# A minibinder against a bacterial PaaI family thioesterase

An arginine stood at the centre of the site on the target, a bacterial PaaI family thioesterase, offering both a charged tip and a long aliphatic stem. Around it lay exposed isoleucines, further arginines and an acidic loop. The starting binder was a three-helix protein of 63 residues. All structures and binding outcomes described here were computed, and none was measured.

Target sequence: MSEASNEPTRERDFPLPAFAEHVGIEIVRAESDRVIGRIVVGPQHSNGRDRVHGGAIMSLADTLGAIGTVLNLPPGAGTSTIESKTNFLAAGSGPHLIGEAIPLHIGRNTMVWQTTVRDADDRRIAVVTQTQLVLTPEQGRPA

Starting binder sequence: PSAYELVLRSLNPEELEAMIAHHRRKLAEGRLSEREARKARKIIARGEELLRQHRAEQARAAQ

Predicted complex (target, then binder):
Amino acid sequence: MSEASNEPTRERDFPLPAFAEHVGIEIVRAESDRVIGRIVVGPQHSNGRDRVHGGAIMSLADTLGAIGTVLNLPPGAGTSTIESKTNFLAAGSGPHLIGEAIPLHIGRNTMVWQTTVRDADDRRIAVVTQTQLVLTPEQGRPA
Amino acid sequence: PSAYELVLRSLNPEELEAMIAHHRRKLAEGRLSEREARKARKIIARGEELLRQHRAEQARAAQ
């Protein structure tokens, strides 16, 4: 049973970028077919009207879909976001938000993720669909 | 397990207390349907169970 704890890069496979850390996104589970994260809601997430800012919701989904993509990339491949569409279904409130990303398509050239975002009342507050481009080592090589 | 349950398991004691307080406040306001109230009470009970587990672990670690 080779757990991620025995593979240093796998134990830290998803160090979050500074922006995701500033938003307060935490990963609860990261598997090739399911990525779950959360935000503990604080004043920094306010939209000024006692509701969670849509940008925080969008950032949670973007992070989870990117992680799911990375977990499915061939060795040496990269990724870039082509499109992300958010349907805001209800006003979100704390004390926490829950995101769950599942793959709709895992292909050689593209991956599509759907993230459902819920609040602490288990109310669905947004659904996000995002398309990730798969960049092969030749295509994704930095200059 | 559901994403909701997994997130509850990930909360530290302070975060669990905030979550429990949130649901207790909603129950006290009296605006929940019967189904919503049952759900809130189940969530509170689960949060309290997780808090007890944290406290038991803290007591063991202090020995």

In the starting model, that arginine, Arg38, was surrounded by binder residues Val7, Ser10, Leu11 and Glu15. The binder's first helix lay across the target's strands, while its second and third helices reached the loop bearing Asp121 and Asp122. Each trial was made on, and compared with, the current lead, initially the starting design.

Trial 1. Binder Tyr4 was changed to Ala and Glu15 to Gln. The tyrosine had rested against target Ile98, Ala120 and Asp122 and hydrogen-bonded to the Ala120 backbone, while the glutamate had paired with Arg38 and touched Val40. Predicted binding was far weaker, and no reliable complex emerged. Losing the ring, the salt bridge or both could have been responsible.

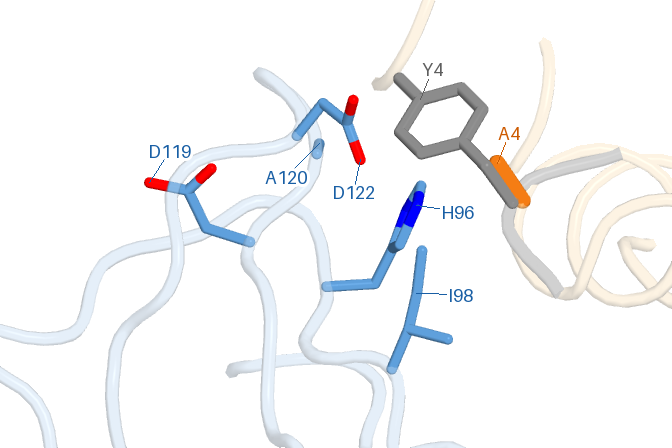
Tyr4 to Ala, with the old side chain in gray, the new one in orange and target residues, including Ile98, Ala120 and Asp122, in blue. The close-ups each come from a single predicted structure, whose polar contacts are dashed; only those that persist from model to model count as bonds in the text.

Trial 2. Binder Pro1, which made a backbone hydrogen bond with target Arg34, was changed to Tyr. Predicted affinity was essentially unchanged, and proline was kept. The bond persisted, presumably because it did not depend on the side chain.

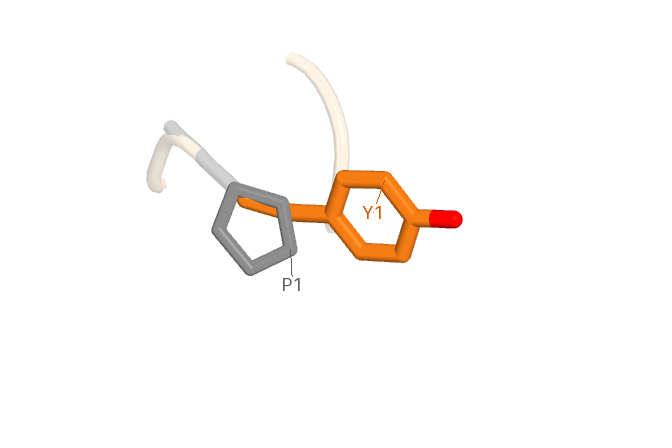
Pro1 to Tyr, with no target residue near enough to be drawn.

Trial 3. Binder Ser2, which only grazed target Arg34, was changed to Asp. The variant came out behind in the prediction. The aspartate stayed just as peripheral and formed no salt bridge, so the contacts did not explain the loss.

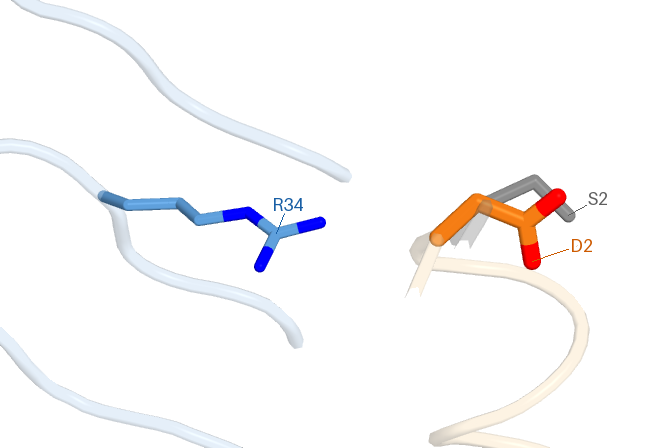
Ser2 to Asp, near target Arg34.

Trial 4. Binder Tyr4 was changed to Trp and Leu6 to Phe, enlarging the residues that lay against target Ile98 and Arg29, respectively. The pair was predicted to be highly damaging. The binder could not be placed with confidence, perhaps because one or both rings were too bulky for the first helix to settle on the strands.

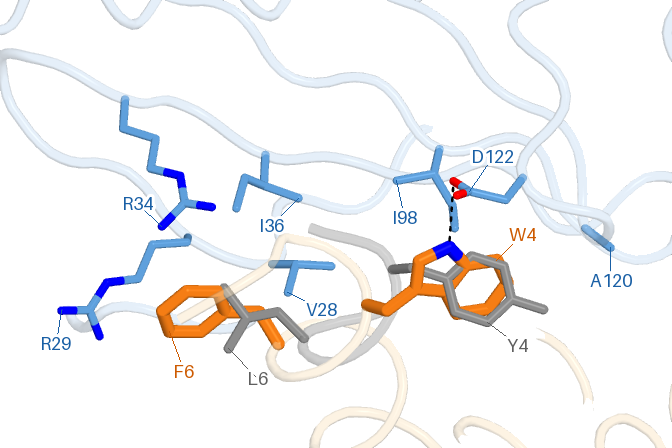
Tyr4 to Trp and Leu6 to Phe, with target Arg29, Ile36, Ile98 and Ala120.

Trial 5. Binder Leu11, a loop residue leaning on target Arg38, was changed to Trp. Predicted affinity decreased sharply, leaving no dependable model of the complex. The space beside the arginine probably suited a leucine better than a broad, rigid indole.

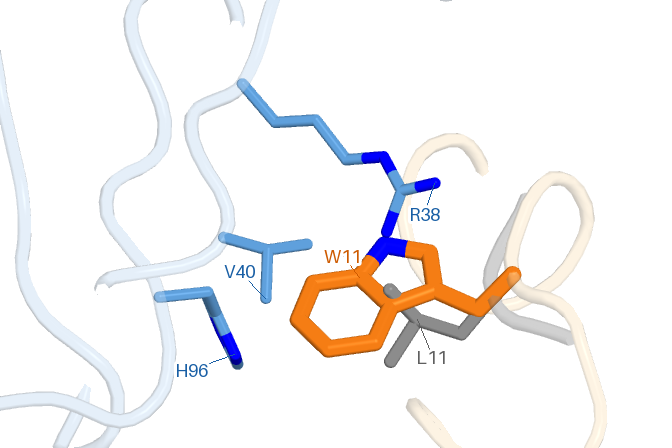
Leu11 to Trp, with target Arg38, Val40 and His96.

Trial 6. Binder Leu6, in contact with target Arg29, was changed to Asp. This substitution was predicted to strengthen binding, and the variant became the current lead. Asp6 formed salt bridges with target Arg29 and Arg34 and touched Ile36, while binder His22 gained a hydrogen bond to the backbone of target Gly94. The likely benefit was a negative charge between arginines whose charge leucine could not complement.

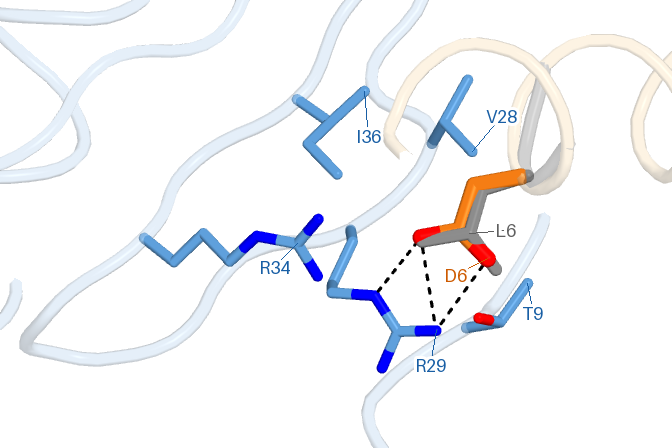
Leu6 to Asp, with target Arg29, Arg34 and Ile36.

Trial 7. Binder Ala3 was changed to Lys and Ala18 to Val. Ala3 had nestled against target Ile36 and Glu100, whereas Ala18 had scarcely reached Pro95. The variant came out far behind in the prediction. Val18 remained marginal, but Lys3 sat near the like charge of target Arg118, and binder Tyr4 and Asp6 lost contact with Ala120 and Ile36, respectively. Crowding and repulsion at position 3 seemed the likelier cause, although neither substitution was tested alone.

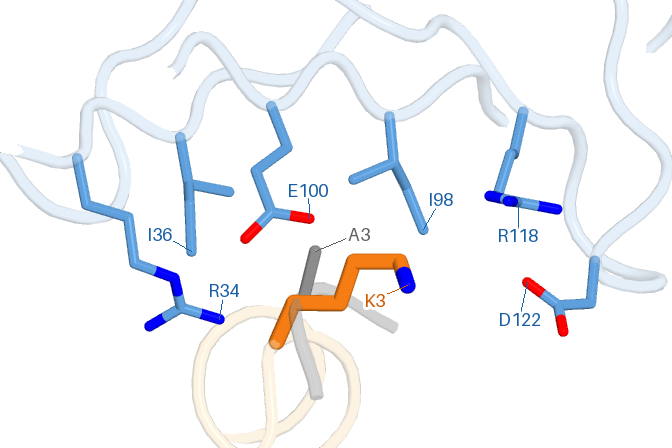
Ala3 to Lys, with target Ile36, Glu100 and Arg118.

Trial 8. Binder Pro1 was changed to Trp and Lys26 to Tyr. The proline had made its backbone bond with target Arg34, and the lysine a salt bridge with Asp121. Together the substitutions were predicted to weaken binding greatly, and no trustworthy arrangement was found. Since position 1 had already accepted an aromatic residue, suspicion fell on the lost lysine charge, without clearing the tryptophan.

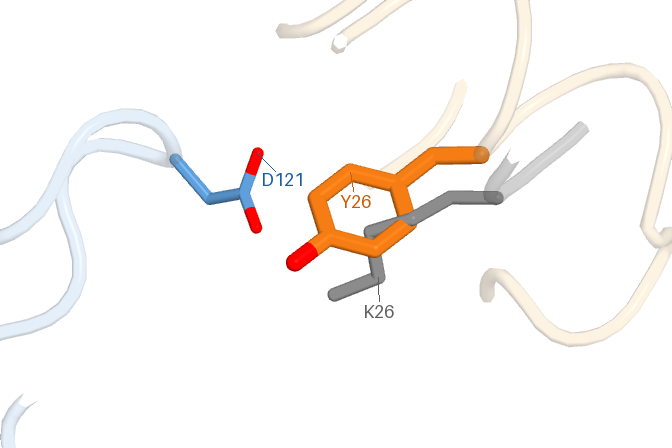
Lys26 to Tyr, beside target Asp121.

Trial 9. Binder Lys39, which lay against target Asp122 in a salt bridge, was changed to Leu. The substitution was predicted to be tolerated but was not adopted. Leucine only brushed Asp121 and Asp122, and binder His22 lost its bond to target Gly94. The salt bridge apparently contributed little, as often happens when water competes for the charges.

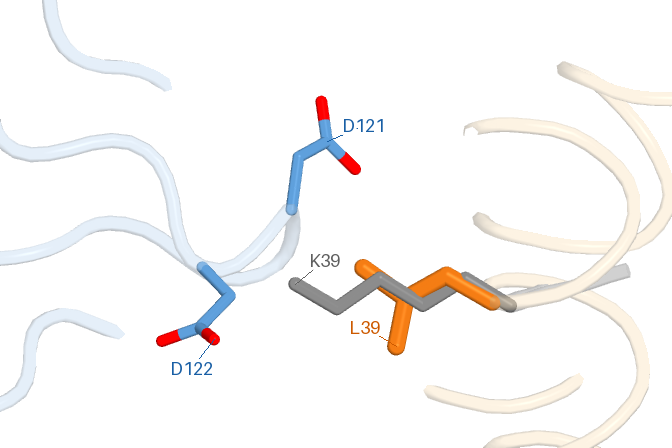
Lys39 to Leu, with target Asp121 and Asp122.

Trial 10. Binder Met19 was changed to Ser and Ile43 to Tyr. The methionine had rested on target His96, and the isoleucine had made no lasting contact. Predicted affinity increased, and both substitutions joined Asp6 in the current lead. Ser19 hardly reached Pro95 and His96, but Tyr43 lay against target Asp122 and hydrogen-bonded to it. Binder His22 also gained packing against Asp121, while Lys39 lost its packing against Asp122. The gain could have come from the new hydrogen bond, the smaller residue at position 19 or both.

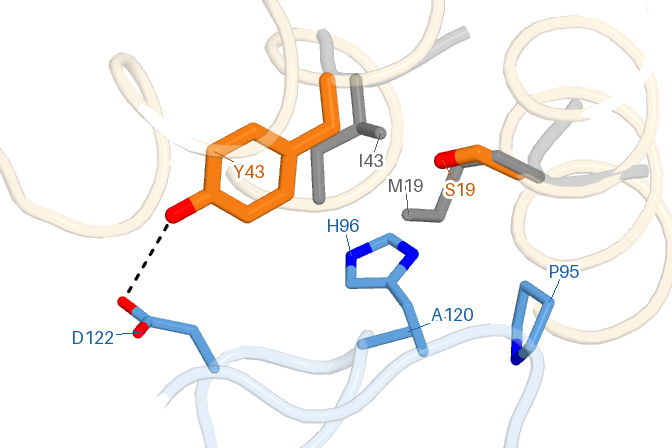
Met19 to Ser and Ile43 to Tyr, with target Pro95, His96 and Asp122.

Trial 11. Binder Ser19, at the fringe of target Pro95 and His96, was changed to Gly, and Glu57, which had no steady partner on the target, to Tyr. Predicted binding was much weaker. Tyr57 stayed unengaged, binder Tyr4 lost its packing against Ala120 and Asp122, and the Tyr43 hydrogen bond moved from Asp122 to His96. Glycine may have loosened the second helix, though an effect of Tyr57 could not be excluded.

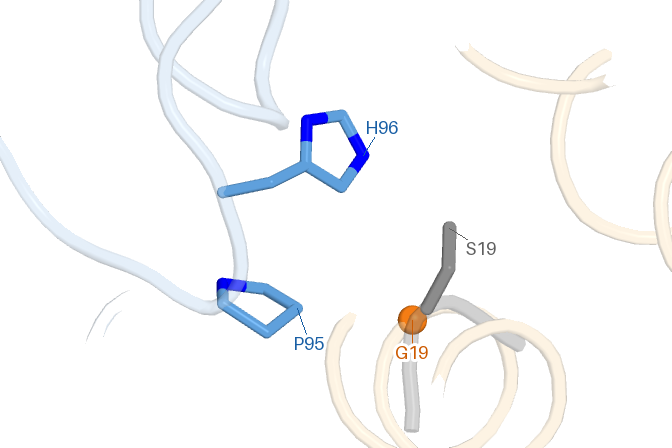
Ser19 to Gly, with target Pro95 and His96.

Trial 12. Binder Asp6, which bridged target Arg29 and Arg34, was changed to Lys, and Arg60, outside the interface, to Leu. The combination was predicted to be damaging. Leu60 found no partner, while Lys6 touched Arg29 and Ile36 but brought positive charge close to both arginines. Repulsion in place of attraction was the probable reason, in agreement with trial 6.

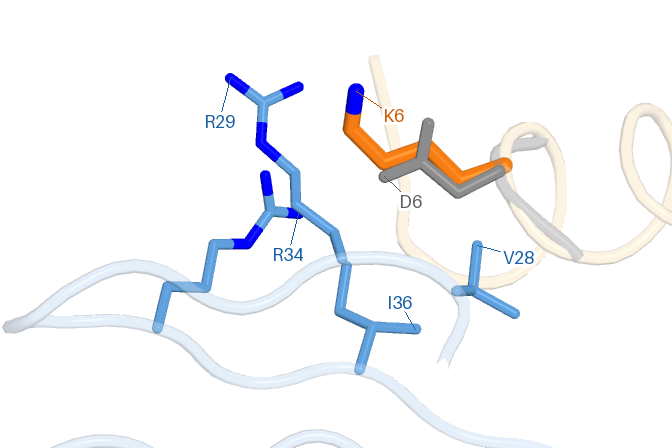
Asp6 to Lys, with target Arg29, Arg34 and Ile36.

Trial 13. Binder Arg9, which had no persistent contact with the target, was changed to Tyr. Predicted affinity decreased. The tyrosine was equally unengaged, so the contacts offered no explanation.

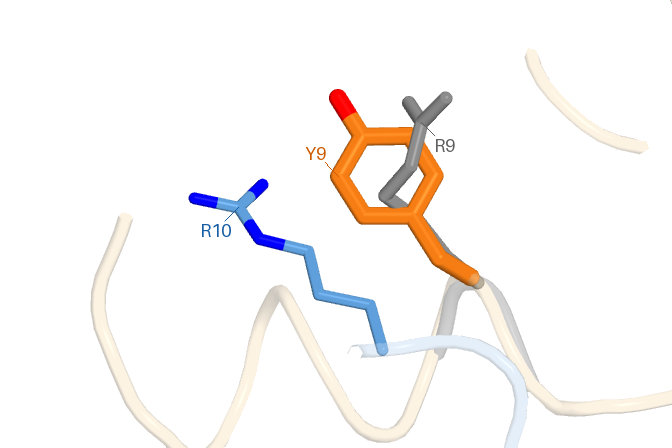
Binder Arg9 to Tyr, with target Arg10.

Trial 14. Binder Glu15 was changed to Gln and Tyr43 to Pro. The former had made a salt bridge with target Arg38, the latter a hydrogen bond with Asp122. The variant came out about level in the prediction, and the current lead was retained. Both interactions disappeared, as did the salt bridge of binder Lys39, although Gln15 still touched Val40. New packing of binder Pro1 against Arg29 and Lys26 against Asp121 may have compensated. Even so, the result cast doubt on Tyr43 as the source of the gain in trial 10 and pointed to Tyr4 as the main loss in trial 1.

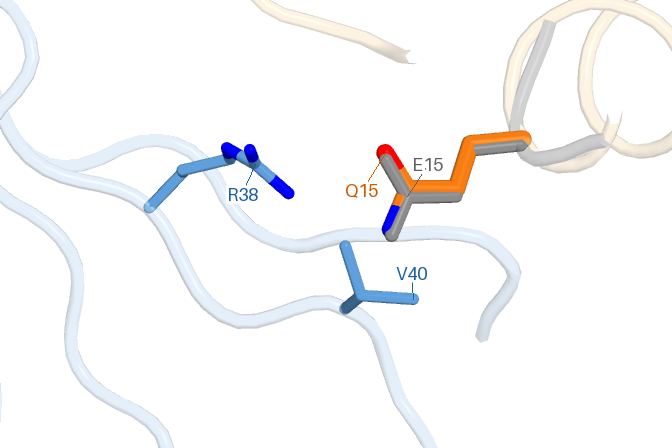
Glu15 to Gln, with target Arg38 and Val40.

Trial 15. Binder Tyr4, which spanned target Ile98, Ala120 and Asp122, and Glu15, the partner of Arg38, were each changed to Leu. Predicted affinity decreased steeply. Leu4 kept Ile98 and Asp122 but lost Ala120, and Leu15 kept only Val40. Backbone hydrogen bonds linking binder Ser10 to Arg38 and His23 to Ala120 also vanished. Leucine probably lacked the reach and hydroxyl needed at position 4, though Leu15 may have added to the cost.

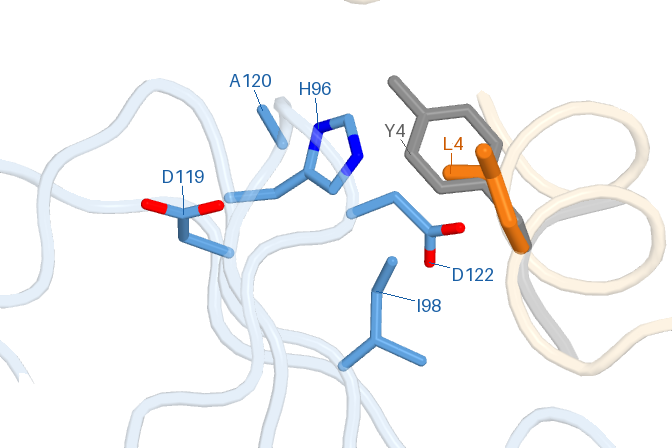
Tyr4 to Leu, with target Ile98, Ala120 and Asp122.

Trial 16. Binder Tyr4, hydrogen-bonded to the backbone of target Ala120, was changed to Phe, and the outlying Glu57 to Tyr. Predicted binding was weaker. Phe4 preserved the ring's packing but not its hydrogen bond, and binder Lys39 and Tyr43 lost their hold on Asp122. This suggested a role for the hydroxyl, with the caveat that Tyr57 had also accompanied the decline in trial 11.

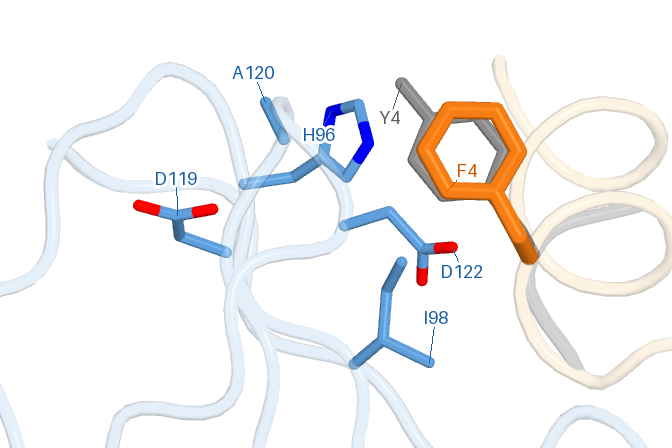
Tyr4 to Phe, with target Ile98, Ala120 and Asp122.

The best design overall came from trial 10 and carried Leu6 to Asp, Met19 to Ser and Ile43 to Tyr. Its predicted binding was far stronger than that of the starting design, and its interface was modelled with confidence.

Final binder sequence: PSAYEDVLRSLNPEELEASIAHHRRKLAEGRLSEREARKARKYIARGEELLRQHRAEQARAAQ

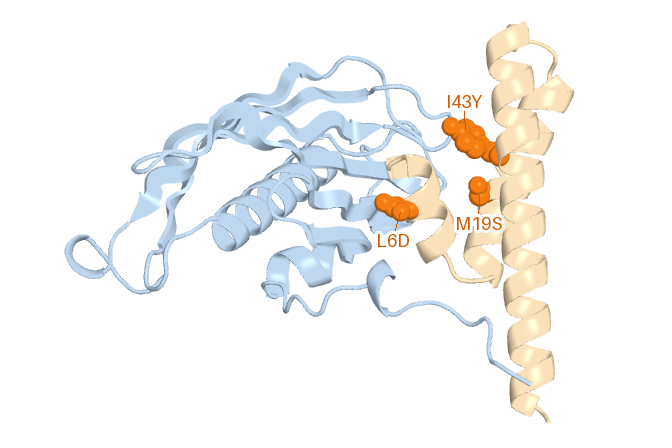
The final complex, with the target in pale blue, the binder in pale orange and the side chains that differ from the start as orange spheres.

Against this target, the predictions favored an aspartate at binder position 6, between target Arg29 and Arg34, and a tyrosine at position 4, with its ring on Ile98 and its hydroxyl at the Ala120 backbone. They also favored leucine over tryptophan at position 11, beside Arg38. Less certainly, paired substitutions supported a small residue at position 3, a lysine at position 26 facing Asp121, and Ser19 together with Tyr43. The salt bridges of binder Glu15 and Lys39 appeared more dispensable. The predictions argued against replacing Tyr4, placing positive charge at position 3 or 6, adding bulk where the first helix met the strands and, tentatively, putting glycine at position 19.